The target is large ribosomal subunit protein eL22 from Sar, and the sequence used here may be just one domain of it. Its binding site is made largely of loops, with some help from helices and a strand, and combines aliphatic and aromatic side chains with several lysines and acidic residues.

Target sequence: MALFKKKGHGPQKKVNLKFSIDCGKVVEDKVLIMRDFEKYLRERIKVEGKKGNLGTAVNLSSSASAINLHSEIPFSKRYLKYFTKKYLKKVKIAEYLRVVATEKSKYELKYLKIHNDEEEEEA

Starting binder, a 72-residue minibinder: QSLLEMFEEIQEIIRREIRRLLREIRRIRRRRRRRGRAGKEIVRELFKLLKKVLAINQRIYQIMKEIEEEEQ

Every effect reported here rests on a structure prediction model's interface score, so structures and outcomes alike are computed, not measured.

The binder meets the target with two helices. On helix 1, R15 lies against the target's K92, I18 and L22 cover its Y96, and L22 and R29 reach its I114. On helix 2, F47 and K51 rest on target Y111, L54 sits against target V31 and Y96, and Q58 and Q62 meet target I33. Binder Y61 leans on target K90 and V91, while binder K51 and K65 form salt bridges with target D29 and D36, respectively. In each round a script makes a replacement in the parent, meaning the best design so far, and the result is compared with that parent.

Round 1 is R29A, which is predicted to be advantageous. The arginine, on binder helix 1, lies against target I114, hydrogen bonds to its backbone and forms a salt bridge with target D117. Alanine gives all of that up except a light touch on I114, so the contacts alone do not explain the gain. One possibility is that a long side chain here constrains how the target's C-terminal stretch can lie along the helix, at a cost its polar bonds do not repay. R29A is carried forward in the new parent.

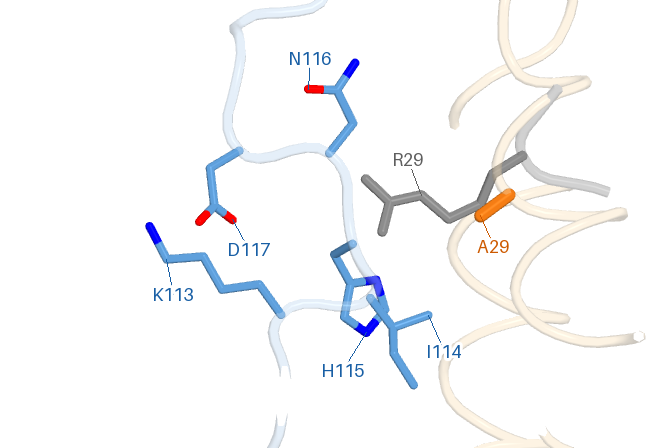
R29A beside target residues K113 to D117, with the old side chain in gray, the new one in orange and the target's residues in blue. These views use one predicted model apiece and draw its polar contacts as dashes; the description keeps to bonds found in a majority of the models.

Round 2 tries R32Q, and the model predicts that it is tolerated. Position 32 is in the binder's loop, where neither arginine nor glutamine holds a lasting contact with the target. Elsewhere, binder V43 loses its contact with target H115 at no evident cost. The parent stays as it is.

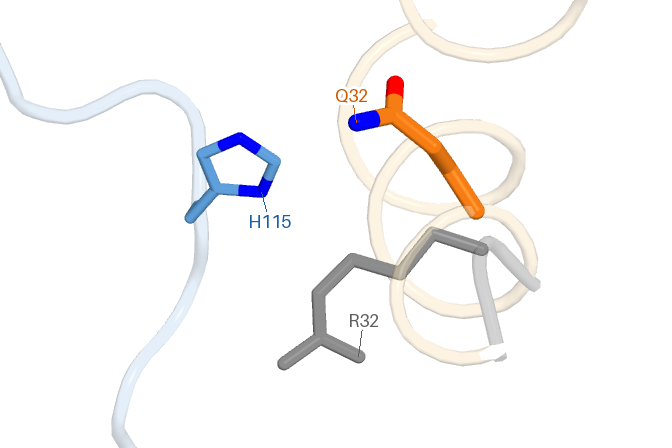
R32Q and target H115, with the old binder superimposed on the new pose.

In round 3, K51N is expected to reduce affinity sharply. In the parent, this helix 2 lysine pairs with target D29 and lies against target Y111. Lysine suits such a spot because its methylene chain can rest on an aromatic ring while its charged tip reaches a carboxylate. With asparagine, the model cannot place the binder reliably, so there are no new contacts to interpret. The likely reason is that a short, neutral amide can do neither job. K51 is retained.

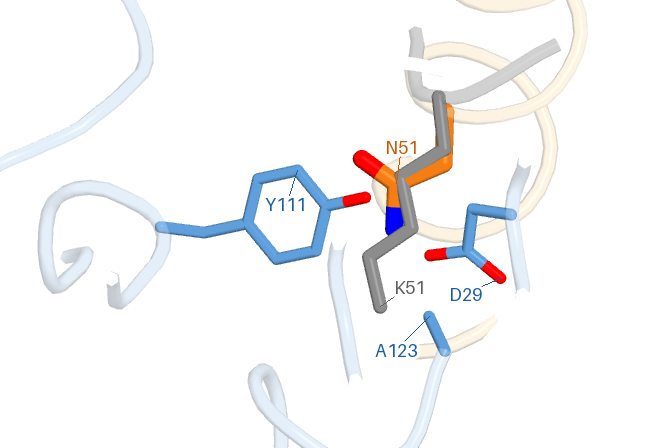
K51N with target D29, Y111 and A123.

Round 4 brings K65R, which leaves the design about level with the parent by the score. Both side chains form the salt bridge from helix 2 to target D36. Arginine also puts its charge near the target's positive K39 and K90, and the contact between binder V43 and target H115 drops out. Either cation appears to serve D36, and the nearby lysines may cancel anything the larger group could add. The replacement is not kept.

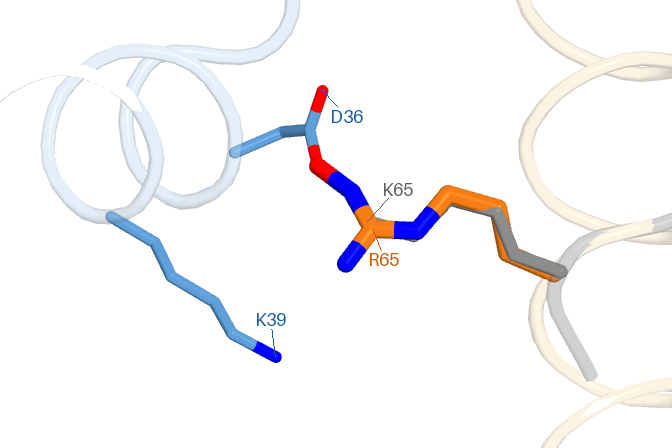
K65R with target D36 and K39.

Round 5, N57T, gives a design that is less likely to bind, by the model. In the parent this helix 2 asparagine only brushes target V91, K92 and I93, although in the starting complex it hydrogen bonds to the V91 backbone. Threonine keeps no consistent contact at all. It probably lacks the reach of the amide, and its branched beta carbon is also a mediocre fit for a helix. The parent keeps N57.

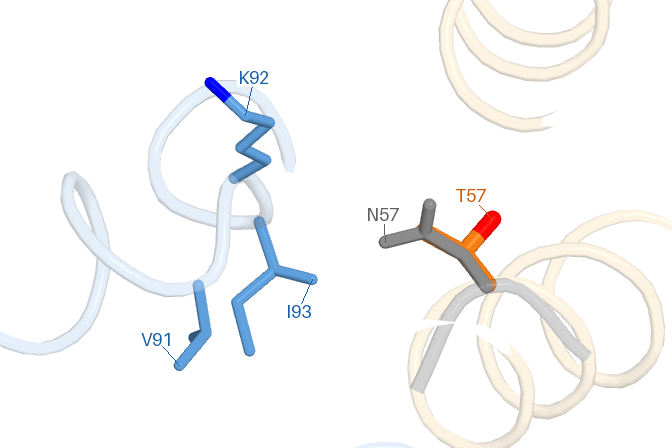
N57T with target V91, K92 and I93.

Round 6 makes A55Q, which is inferior by the score. The alanine on helix 2 sits against target K30, and glutamine meets the same residue without finding a new partner for its amide. Binder V43 also parts from target H115, but that happens in tolerated rounds too and is a poor explanation. More plausibly, the helix runs close to the target loop here and leaves little room for a longer side chain. A55 stays.

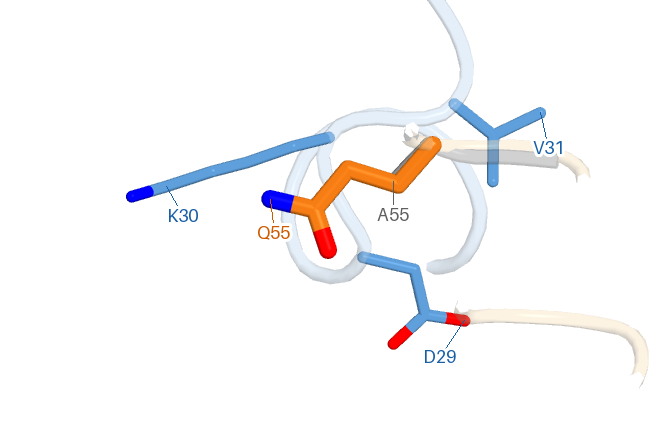
A55Q with target D29, K30 and V31.

Round 7 puts A55W at the same position, and it is predicted to be damaging. Tryptophan offers a broad ring of the kind that often lies well along a lysine, yet it only contacts target K30, as alanine already does. Since a flexible polar side chain and a large aromatic one both lose to a methyl group, size is the simplest inference, though the contacts themselves show no clash. The parent is unchanged.

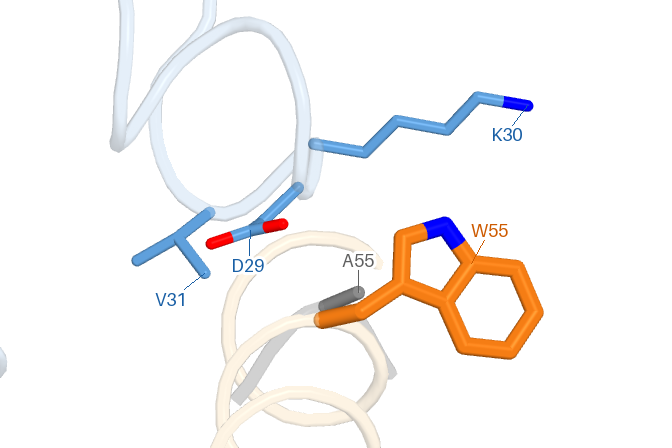
A55W with target D29, K30 and V31.

In round 8, R32K is expected to leave affinity about where it is. Like arginine and glutamine at this loop position, lysine finds no regular partner on the target, and the contact of binder V43 with target H115 again disappears. Keeping the charge and removing it give much the same result, which suggests that position 32 contributes little to the interface. R32 remains.

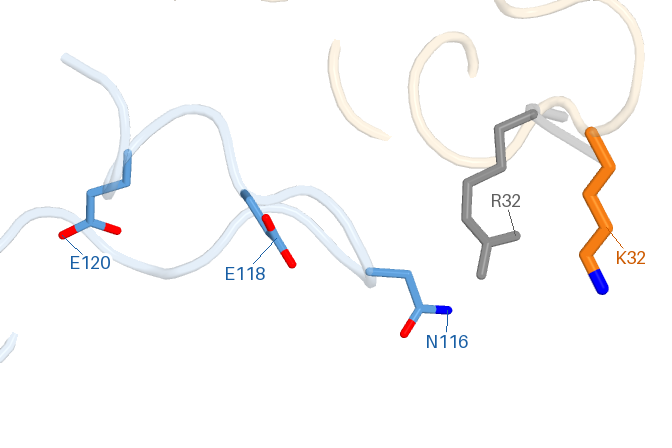
R32K with target N116, E118 and E120.

Round 9 is Q58M, which is expected to enhance affinity. The glutamine on helix 2 hydrogen bonds to the backbone of target V31 and lies against V31 and I33. Methionine gives up the hydrogen bond, keeps both of those neighbors and extends to target L32 and V91. These are all hydrophobic residues, so a flexible nonpolar side chain probably fills the space better and avoids the cost of stripping water from an amide. The gain comes even though binder V43 leaves target H115. The parent now carries R29A+Q58M.

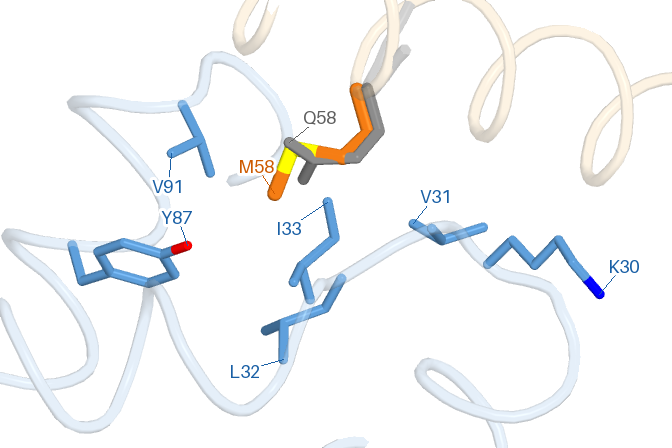
Q58M among target K30, V31, L32, I33, Y87 and V91.

Round 10 tries R26E, and the resulting design is less likely to bind, by the model. The helix 1 arginine only grazes target L112, and glutamate has no persistent contact. So faint a contact hardly accounts for the result. The charge reversal may matter more, perhaps because the target's C-terminal tail is rich in acidic residues, but no specific repulsion is seen. The replacement is dropped.

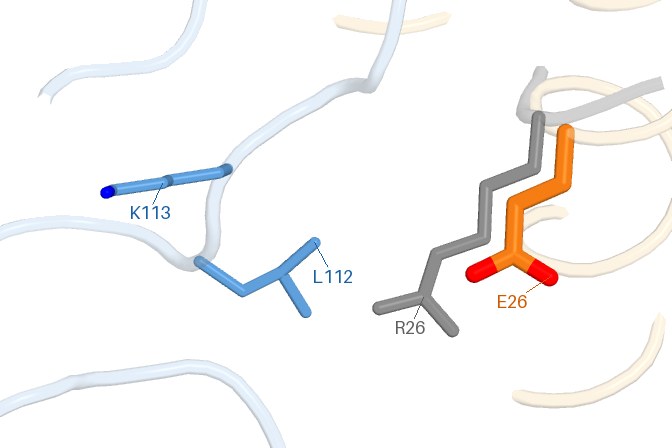
R26E with target L112 and K113.

In round 11, A29F is predicted to be severely damaging. Alanine just skims target I114 and H115, whereas phenylalanine presses against both, so more contact here does not mean a better design. Arginine at this binder position also makes fuller contact than alanine and is also inferior by the score. A reading that fits both is that bulk, whether charged or aromatic, keeps this target segment from settling along helix 1. A29 stays in the parent.

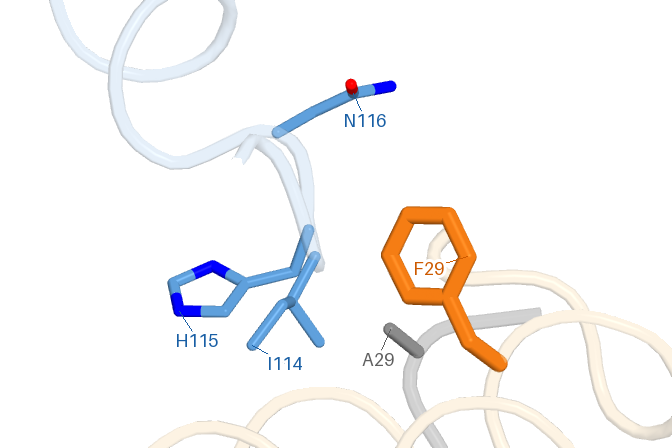
A29F with target I114, H115 and N116.

Round 12 makes R30A, which is predicted to be tolerated. Neither the arginine nor the alanine engages the target in any sustained way. Neighbors in a helix point about 100 degrees apart, which may be why the same replacement matters at binder position 29 and makes no difference at 30. It is not carried forward.

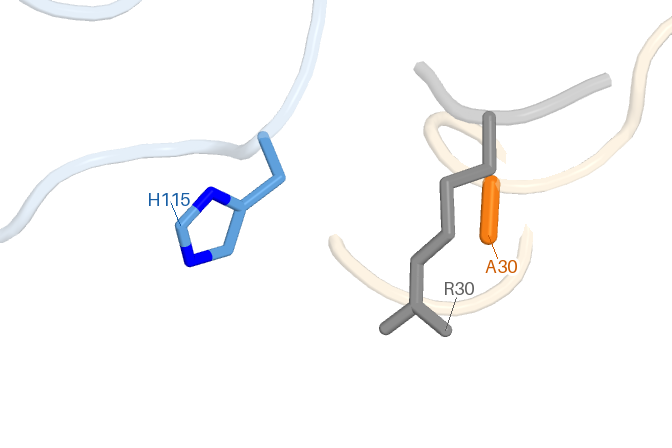
R30A with target H115.

Round 13, I25T, is far inferior by the score. In the parent, this helix 1 isoleucine makes a hydrophobic contact with target I114, and with threonine that contact is gone. Both side chains are beta-branched, but threonine is shorter and carries a hydroxyl. The loss of nonpolar reach is therefore the likely cause, and the size of the effect suggests that I25 helps hold this part of the target against the binder. I25 is retained.

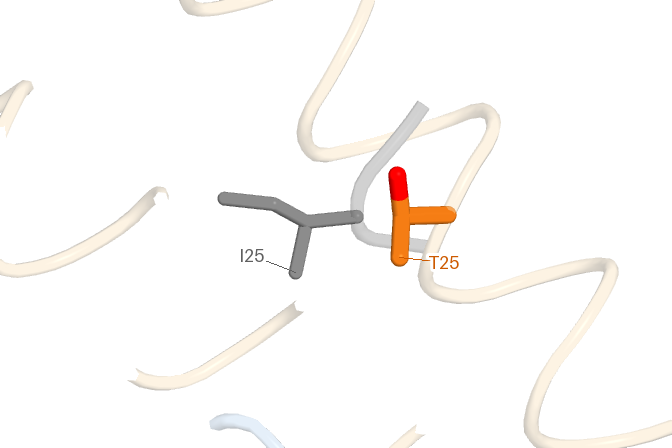
I25T, with the old binder superimposed on the new pose and no target residue near enough to be drawn.

Round 14 brings I18V, and the design is about as likely to bind as the parent, by the model. Isoleucine on helix 1 rests against target Y96, and valine, one carbon smaller, does the same. Unlike the threonine at position 25, this shorter side chain stays nonpolar and still reaches its partner, which presumably is enough. With no gain, the parent keeps I18.

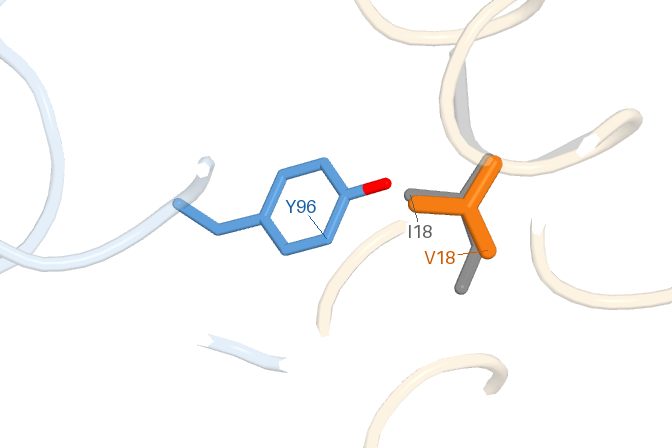
I18V with target Y96.

In round 15, R26Q is predicted to be tolerated. Where arginine has a glancing contact with target L112, glutamine lightly touches both L112 and I114. The comparison with R26E is useful, since glutamine and glutamate have nearly the same shape. The binder apparently does not need a positive charge at position 26, and the earlier penalty more likely comes from adding a negative one. The parent is unchanged.

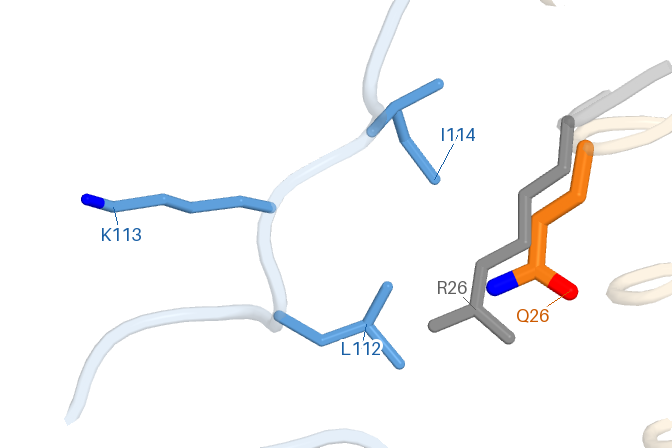
R26Q with target L112, K113 and I114.

Round 16 is R15Q, which is expected to enhance affinity. The helix 1 arginine lies against target K92, putting two positive charges close together. Glutamine keeps the contact, removes the like-charge pairing and adds a hydrogen bond to the K92 backbone. Relief of repulsion and the new bond probably both help, though this one replacement cannot separate them. R15Q is carried forward.

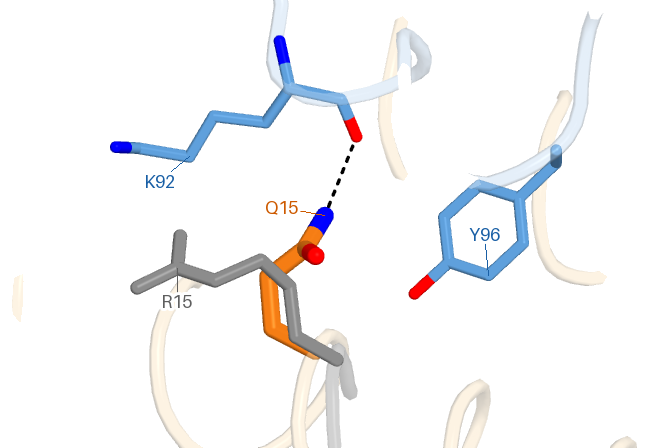
R15Q with target K92 and Y96.

The best design overall is R15Q+R29A+Q58M. It is far superior to the starting binder by the score, and its interface is predicted with confidence.

Final sequence: QSLLEMFEEIQEIIQREIRRLLREIRRIARRRRRRGRAGKEIVRELFKLLKKVLAINMRIYQIMKEIEEEEQ

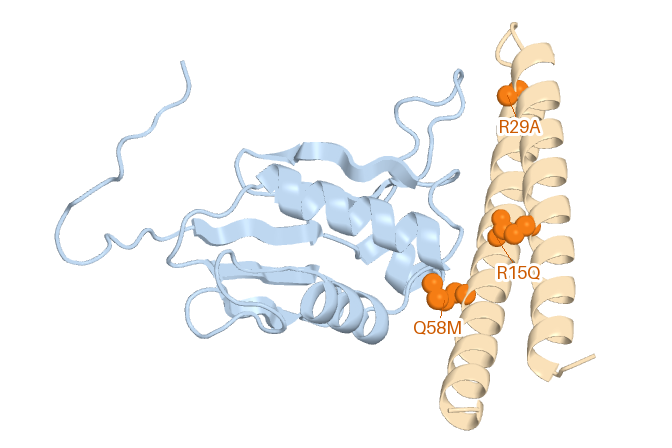
The whole final complex, with the target in pale blue, the binder in pale orange and the side chains of R15Q+R29A+Q58M as orange spheres.

For this target, the predictions favor a hydrophobic face spread across both binder helices. On helix 1, I18 and L22 cover target Y96, with valine also acceptable at 18, and position 25 needs a nonpolar side chain that reaches target I114. On helix 2, methionine is preferred to glutamine at 58, against target V31, I33 and V91. Binder F47, L54 and Y61 complete the face, although their roles, like that of L22, rest on modelled contacts alone.

Around that face, the model favors polar side chains matched to their neighbors. These are lysine at 51 for target D29 and Y111, lysine or arginine at 65 for target D36, asparagine at 57 by the target's V91 backbone, and neutral glutamine at 15 beside target K92. Binder positions 29 and 55 do best as alanine among the residues tried, while 30 and 32 appear permissive. The predictions argue against bulk at 29 or 55, a short polar residue at 25 or 51, threonine at 57, a negative charge at 26, and a positive charge facing target K92.